Researcher: The target is a PaaI family thioesterase from Gemmiger formicilis: MEYYEALQKLISHDDFTKSLGFTVHEMGKDYVSLEAGVTMEHCNGYGALHGGYLMALADCAAGYAAFTDGRYYVTQSNHMSFLKNVSSGKIFINARVLKRGRLVSVVRVEIFSGEECLLCEGSFNCYCIEPGESGK

The starting design is a 68-residue minibinder: QRRRPAGSYFGAMTPEDEERLLDEAKTPEDLEEDFENGDDGADDPEARAAFERFLATYLRLRRRRAAR

A model of the two together, with the target as the first chain:
Amino acid sequence: MEYYEALQKLISHDDFTKSLGFTVHEMGKDYVSLEAGVTMEHCNGYGALHGGYLMALADCAAGYAAFTDGRYYVTQSNHMSFLKNVSSGKIFINARVLKRGRLVSVVRVEIFSGEECLLCEGSFNCYCIEPGESGK
Amino acid sequence: QRRRPAGSYFGAMTPEDEERLLDEAKTPEDLEEDFENGDDGADDPEARAAFERFLATYLRLRRRRAAR
Repeated sequence: MEYYEALQKLISHDDFTKSLGFTVHEMGKDYVSLEAGVTMEHCNGYGALHGGYLMALADCAAGYAAFTDGRYYVTQSNHMSFLKNVSSGKIFINARVLKRGRLVSVVRVEIFSGEECLLCEGSFNCYCIEPGESGK
Repeated sequence: QRRRPAGSYFGAMTPEDEERLLDEAKTPEDLEEDFENGDDGADDPEARAAFERFLATYLRLRRRRAAR
């Protein structure tokens, strides 16, 4: 829960993040799960989710999972594979840290429809930046 | 360069972040050591593969700075 409150403060004035339409489903050390409802504004002309939207969700989840060590991160690089798609319902974006270095943390992301239908998966390299003045 | 206000972290690396990375890791070997010394005992092949992509990008950034 302490990560949740700190995260909410960090993203509270981020219009891009708000436009993605997700909520934090679950959050703990080295892990986050976001959830989002499928909406037409994030779909292509055939009603399937845009790959770029799924990547944006994955990027958010990866950064939030990395943040659970109390440090601040930006995305340096990633690799995603898109396996399936959906036109309705809820999706879950699950991120877990695979490796933490002083400079780089690697985070795996998987996006599911419901509990078991894997839509896409990949990994993110999160670069650790210095905390602000308060992180002395 | 713009100061980074509280609550504005996350997102892609900025030019300021790139310069900081190059200052903190002078050589590719510095990054390799940092990665291997992070969380002890874990040798996840997926994490290694991801790190190799990071390293490739780092080398590109390094060459660009050297050319300036």

Where does it sit?

Modeller: Binder Phe10 nestles among target helix residues Leu7, Leu10, Ile11, Gly63, Tyr64 and Phe67. Binder Gly11 and Met13 pair backbones with target Thr75, while the binder's three helices cover target strands and the Arg102 loop. Structures and binding changes alike come from a model's predictions of each interface, not from measurements.

Researcher: The first step is Tyr9 to Phe and Glu24 to Asn. Tyr9 touches target Tyr72 and Ile129; Glu24 salt-bridges target Arg102. What's the predicted effect on binding?

Modeller: Neutral, so the parent, our running best, stays. Phe9 meets target Leu10 and Tyr72. Asn24 trades the salt bridge for a backbone hydrogen bond, which may compensate.

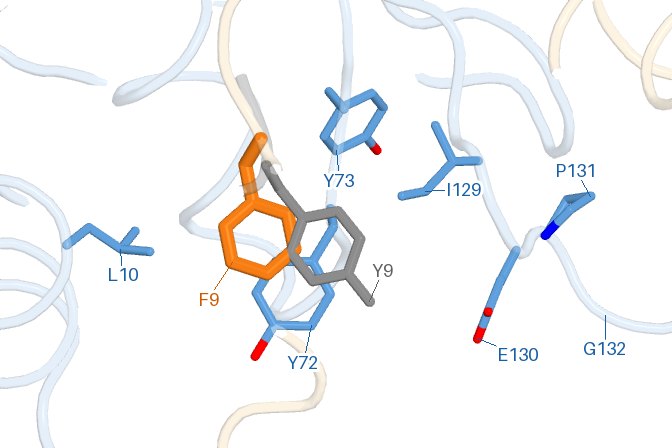
Tyr9 to Phe near target Tyr72 and Ile129, with the old side chain gray, the new orange and target residues blue. Dashes in these pictures mark polar contacts in a single prediction; the description keeps to bonds found in a majority of the models.

Researcher: Gly7 to Ile, Ala47 to Tyr. Gly7 grazes target Leu10; Ala47 rests against target Leu98 and Val106. Summarise the binding consequence.

Modeller: Reduced predicted binding. Ile7 reaches target Tyr72, and Tyr47 exchanges target Leu98 for Lys99. Either small site may resist added bulk.

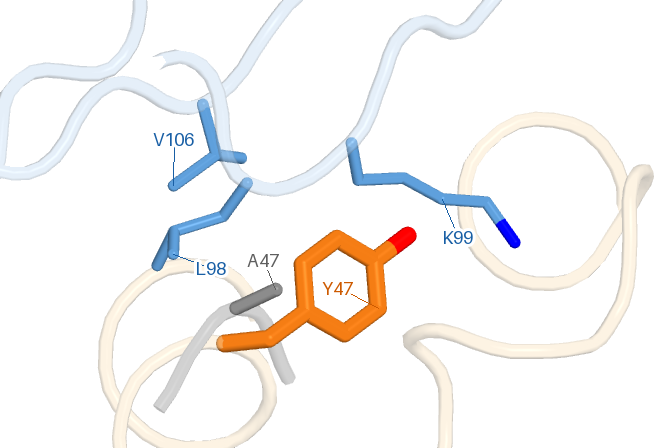
Ala47 to Tyr beside target Leu98, Lys99 and Val106.

Researcher: Tyr9 to Arg, Phe35 to His, Arg53 to Gln, Thr57 to Ser. The originals touch target Tyr72, Lys99, His79 and Gln76, respectively. How's binding affected?

Modeller: Very negatively in the prediction, with no reliable placement. Losing Arg53's hydrogen bond to target Ser123 may contribute, but no mutation is isolated.

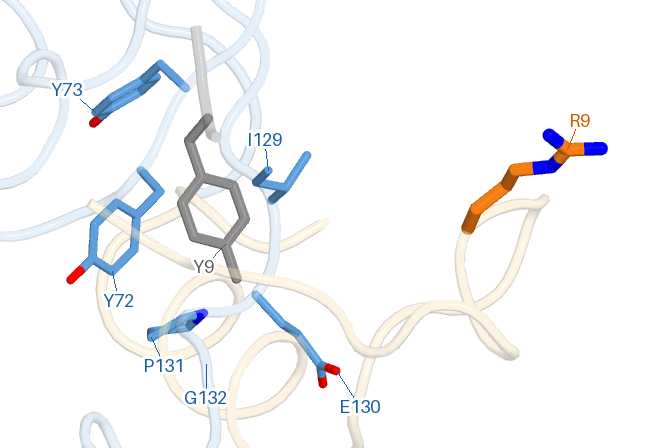
Tyr9 to Arg, overlaid on the parent's pose near target Tyr72 and Ile129.

Researcher: Arg4 to Asn, Tyr9 to Leu, Phe54 to Leu. Arg4 and Tyr9 touch target Ile129; Phe54 covers target Gln76, Val104 and Asn125. Is this a gain-of-binding variant?

Modeller: No, predicted binding is neutral. Asn4 disengages, Leu9 meets target Leu10 and Tyr72, and Leu54 keeps those three neighbours, suggesting neither ring is essential.

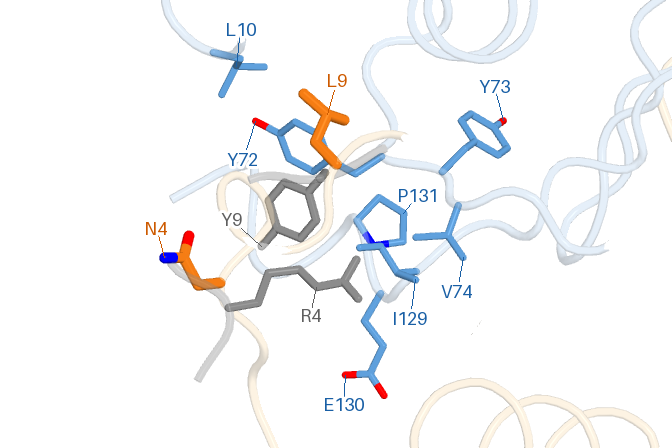
Tyr9 to Leu and Arg4 to Asn near target Tyr72 and Ile129.

Researcher: Phe10 to Tyr, Asp17 to Leu, Asp34 to Arg, Phe54 to Leu. Phe10 fills the helical pocket, Asp17 skims target Tyr127, Asp34 salt-bridges target Arg102, and Phe54 covers the strands. Keep, gain or lose binding?

Modeller: Predicted to lose it, and the pose shifts. Tyr10 retains only target Tyr64, Leu17 meets target Tyr127 and Ile129, and Leu54 loses target Asn125. Arg34 sits near target Arg102, so charge repulsion plausibly hurts, as might a hydroxyl in the nonpolar pocket.

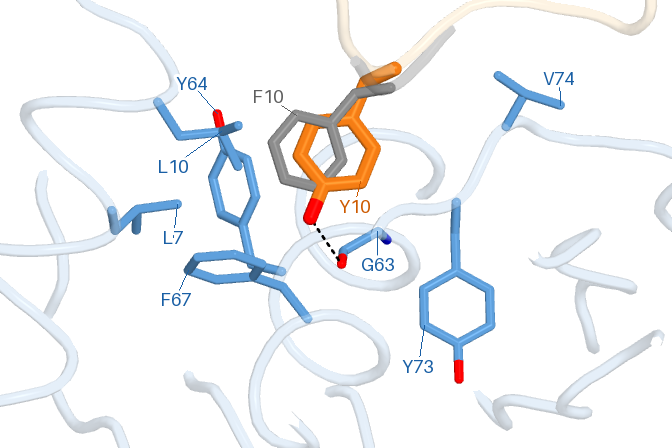
Phe10 to Tyr with target Leu7, Tyr64 and Phe67.

Researcher: Ala12 to Pro, Leu31 to Asp. Ala12 brushes target Val74 and Thr75, and Leu31 target Leu103. Is affinity expected to increase?

Modeller: No; a large decrease is expected, without a trustworthy pose. Proline might distort the neighbouring backbone pairing, or aspartate destabilise the binder's second helix.

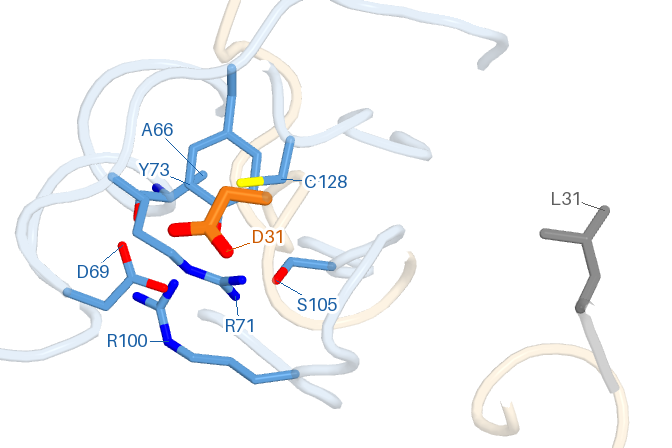
Leu31 to Asp, overlaid on the parent's pose, with target Arg71 and Arg100.

Researcher: Asp40 to Gly, Thr57 to Ile. Asp40 has no lasting contact; Thr57 touches target Gln76. The predicted effect?

Modeller: Positive; this becomes the parent. Gly40 grazes target Leu98 and Lys99, and Ile57 keeps target Gln76. Glycine may ease the loop's turn, and isoleucine may suit the helix better.

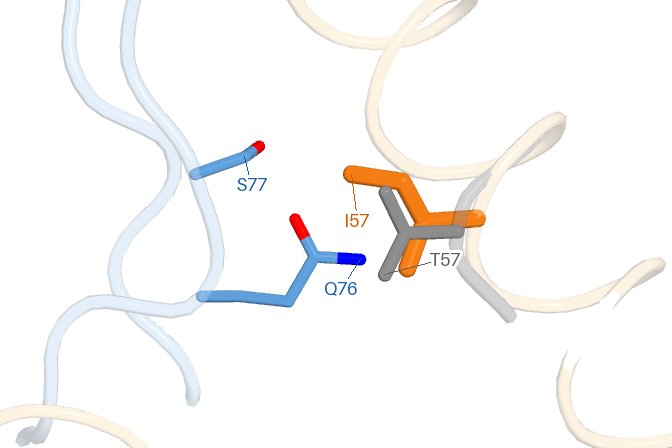
Thr57 to Ile beside target Gln76 and Ser77.

Researcher: Met13 to Leu, Glu36 to Asp. Met13 lies against target Val74, Gln76 and Tyr127; Glu36 skims target Lys99. Summarise the consequence.

Modeller: Reduced binding is predicted. Both keep those neighbours, but Leu13 loses the backbone bond to target Thr75, and binder Phe10 loses target Leu7 and Leu10. Branched leucine may displace the loop.

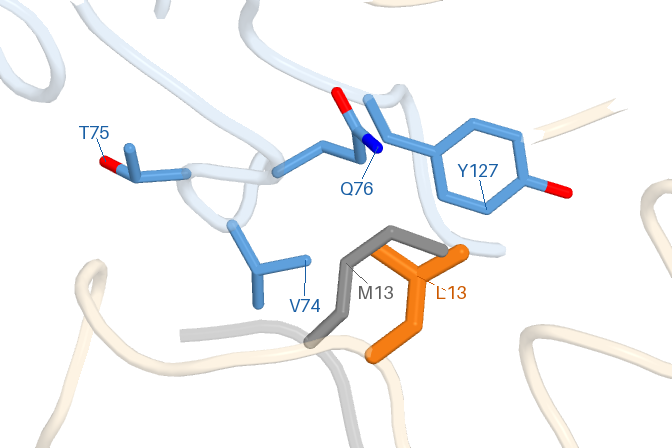
Met13 to Leu with target Val74, Thr75, Gln76 and Tyr127.

Researcher: Arg4 to His, Arg20 to Lys. Arg4 touches target Ile129; Arg20 hydrogen-bonds to target Cys128's backbone. How's binding affected?

Modeller: It isn't, really, in the prediction, so the parent stays. His4 disengages and Lys20 merely brushes target Tyr127, suggesting both arginines' contacts are dispensable.

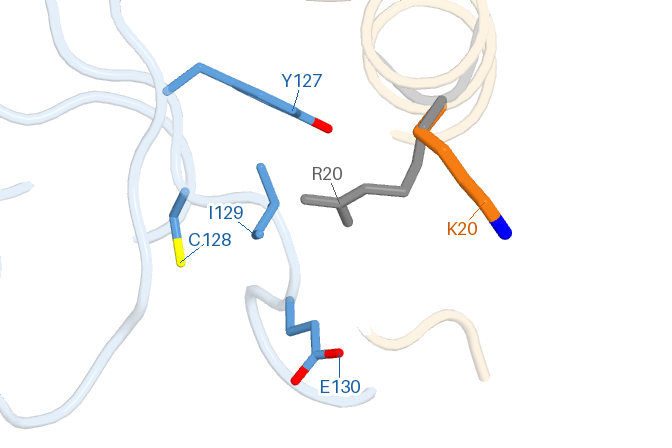
Arg20 to Lys near target Tyr127 and Cys128.

Researcher: Tyr9 to Pro, Ala42 to Glu, Ala49 to Arg. Tyr9 touches target Tyr72 and Ile129, Ala42 grazes target Lys99, and Ala49 lacks a steady partner. A gain-of-binding variant?

Modeller: Yes, it gains predicted binding and becomes the parent. Pro9 meets target Leu10 and Tyr72; the others hold no contact. Phenylalanine and leucine reach the same pair in neutral variants, so contacts don't explain the gain. Proline may stiffen the loop.

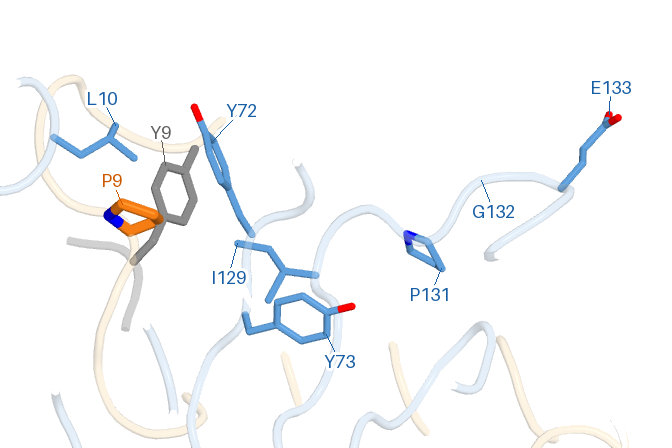
Tyr9 to Pro near target Leu10 and Tyr72.

Researcher: Met13 to Leu, Arg20 to Met, Ala47 to Tyr. Met13 pairs with target Thr75, Arg20 now skims target Tyr127 and Ile129, and Ala47 touches target Leu98. Keep, gain or lose?

Modeller: Predicted to lose heavily, leaving the placement uncertain. Leu13 and Tyr47 each appear in earlier setbacks, so their shapes may fit poorly.

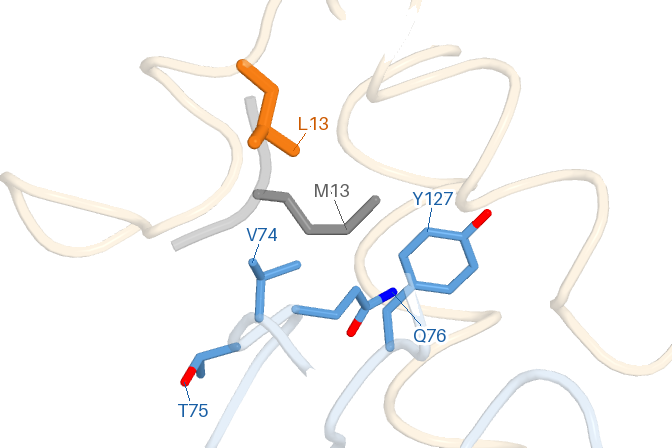
Met13 to Leu, overlaid on the parent's pose beside target Thr75 and Tyr127.

Researcher: Phe10 to Tyr, Glu24 to Phe, Asp34 to Trp. Phe10 occupies the pocket, and both acids salt-bridge target Arg102. Is higher affinity expected?

Modeller: No; a steep decrease is expected, and no dependable pose emerges. Removing both charge partners while making the pocket residue more polar probably weakens two anchors together.

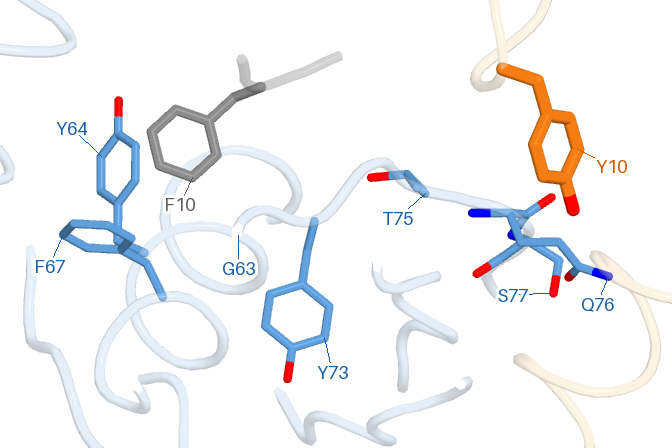
Phe10 to Tyr, overlaid on the parent's pose near target Tyr64 and Phe67.

Researcher: Gln1 to Ser, Gly7 to Ser, Ser8 to Gln, Glu18 to Asn. Gly7 and Ser8 brush the target around Leu10; the others lack stable contacts. The predicted effect?

Modeller: Positive, giving a new parent. Ser7 grazes target Tyr72 and Ile129, and Gln8 target Val74 and Ile129; Ser1 and Asn18 remain unengaged. Such light contacts leave the gain unexplained.

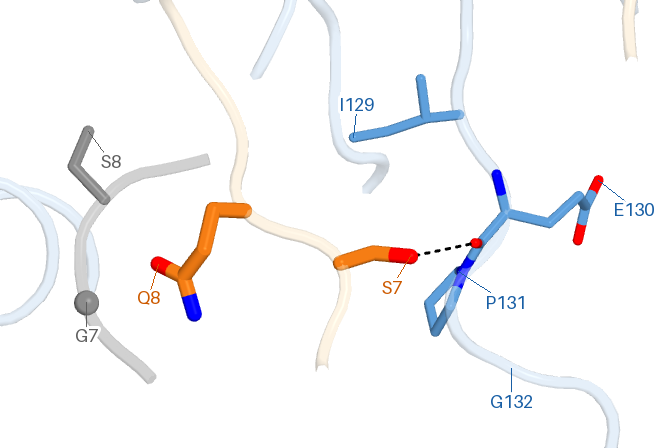
Ser8 to Gln and Gly7 to Ser near target Ile129, with the old binder overlaid on the new pose.

Researcher: Phe10 to Met, Leu21 to Glu, Tyr58 to Phe. Phe10 fills the pocket, Leu21 lies against target Tyr127, and Tyr58 skims target Gln76. Summarise the consequence.

Modeller: Greatly reduced predicted binding, with the pose unresolved. Methionine may fill the pocket less well than a ring, and glutamate puts charge at a hydrophobic contact.

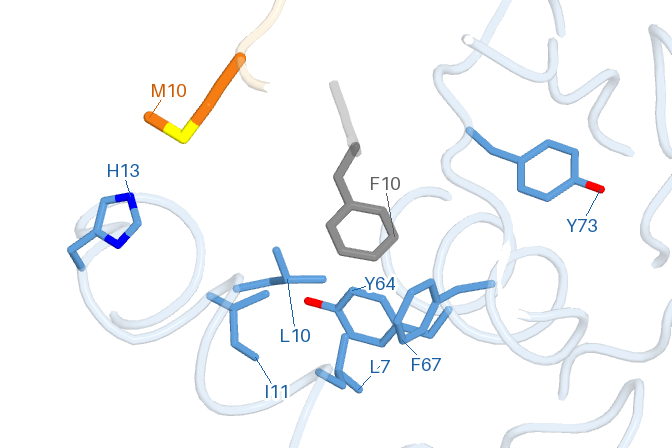
Phe10 to Met, overlaid on the parent's pose near target Leu7, Tyr64 and Phe67.

Researcher: Ser7 to Asn, Asp44 to Tyr, Ile57 to Ala. Ser7 brushes target Tyr72 and Ile129, Asp44 grazes target Leu98, and Ile57 touches target Gln76. How's binding affected?

Modeller: Hardly at all, as modelled; the parent stays. Asn7 and Ala57 make only glancing contacts, while Tyr44 meets target Lys99, perhaps offsetting losses that include binder Asp34's salt bridge.

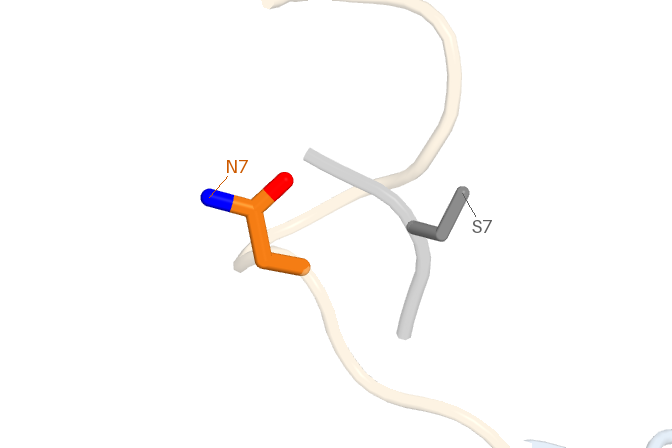
Ser7 to Asn, with the old binder overlaid on the new pose and no target residue close enough to draw.

Researcher: Pro9 to Tyr, Ala25 to Met, Gly40 to Tyr. Pro9 touches target Leu10 and Tyr72, Ala25 skims target Leu103, and Gly40 target Leu98 and Lys99. A gain-of-binding variant?

Modeller: No, it loses predicted binding. Tyr9 keeps both neighbours, Met25 leans on target Leu103, and Tyr40 hydrogen-bonds to target Asp30 and Arg100. However, binder Glu24 loses target Leu103, and binder Asp34 its bond to target Arg102's backbone. Loop shape may matter more than added contacts.

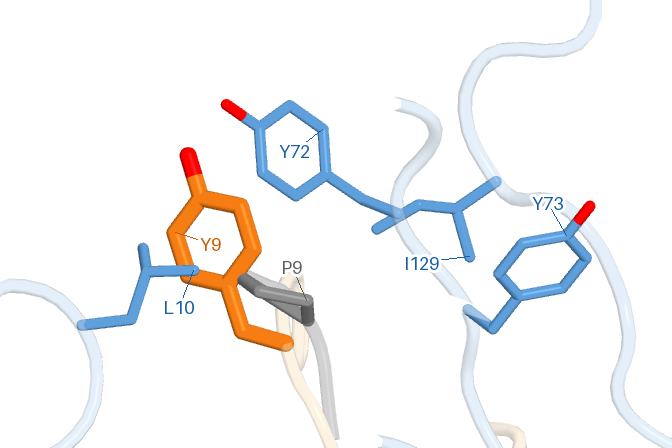
Pro9 to Tyr near target Leu10 and Tyr72.

Researcher: Which design is best overall?

Modeller: The parent from step thirteen, predicted to bind far better than the start. It carries Gly40 and Ile57, then Pro9, Glu42 and Arg49, then Ser1, Ser7, Gln8 and Asn18: SRRRPASQPFGAMTPEDNERLLDEAKTPEDLEEDFENGDGGEDDPEARRAFERFLAIYLRLRRRRAAR

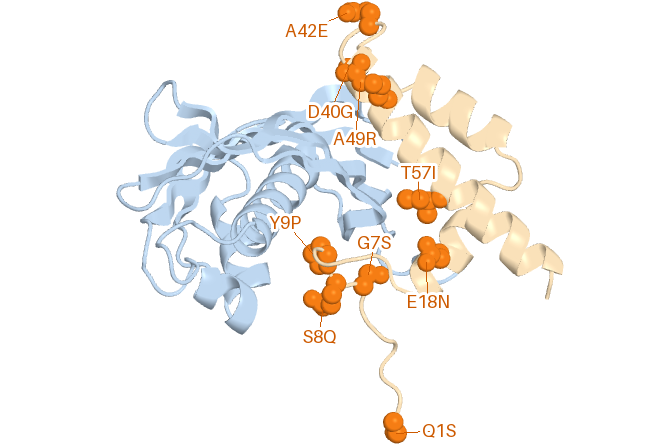
The final complex, with the target pale blue, the binder pale orange and side chains changed from the start as orange spheres.

Researcher: What does this target want from a binder?

Modeller: The predictions favor Phe10 in the nonpolar pocket, unbranched Met13 with backbone pairing to target Thr75, and hydrophobic Leu21 against target Tyr127. They favor acidity near target Arg102, especially Asp34, while binder position 24 tolerates asparagine. Along the strands, they favor small Ala47 and a hydrophobic residue at 54, and in the binder's loops, Pro9 and Gly40.

They disfavor variants with tyrosine or methionine at binder position 10, leucine at 13, acids at 21 or 31, arginine or tryptophan at 34, or tyrosine at 47. Because every step combines mutations, each single-position preference remains an inference.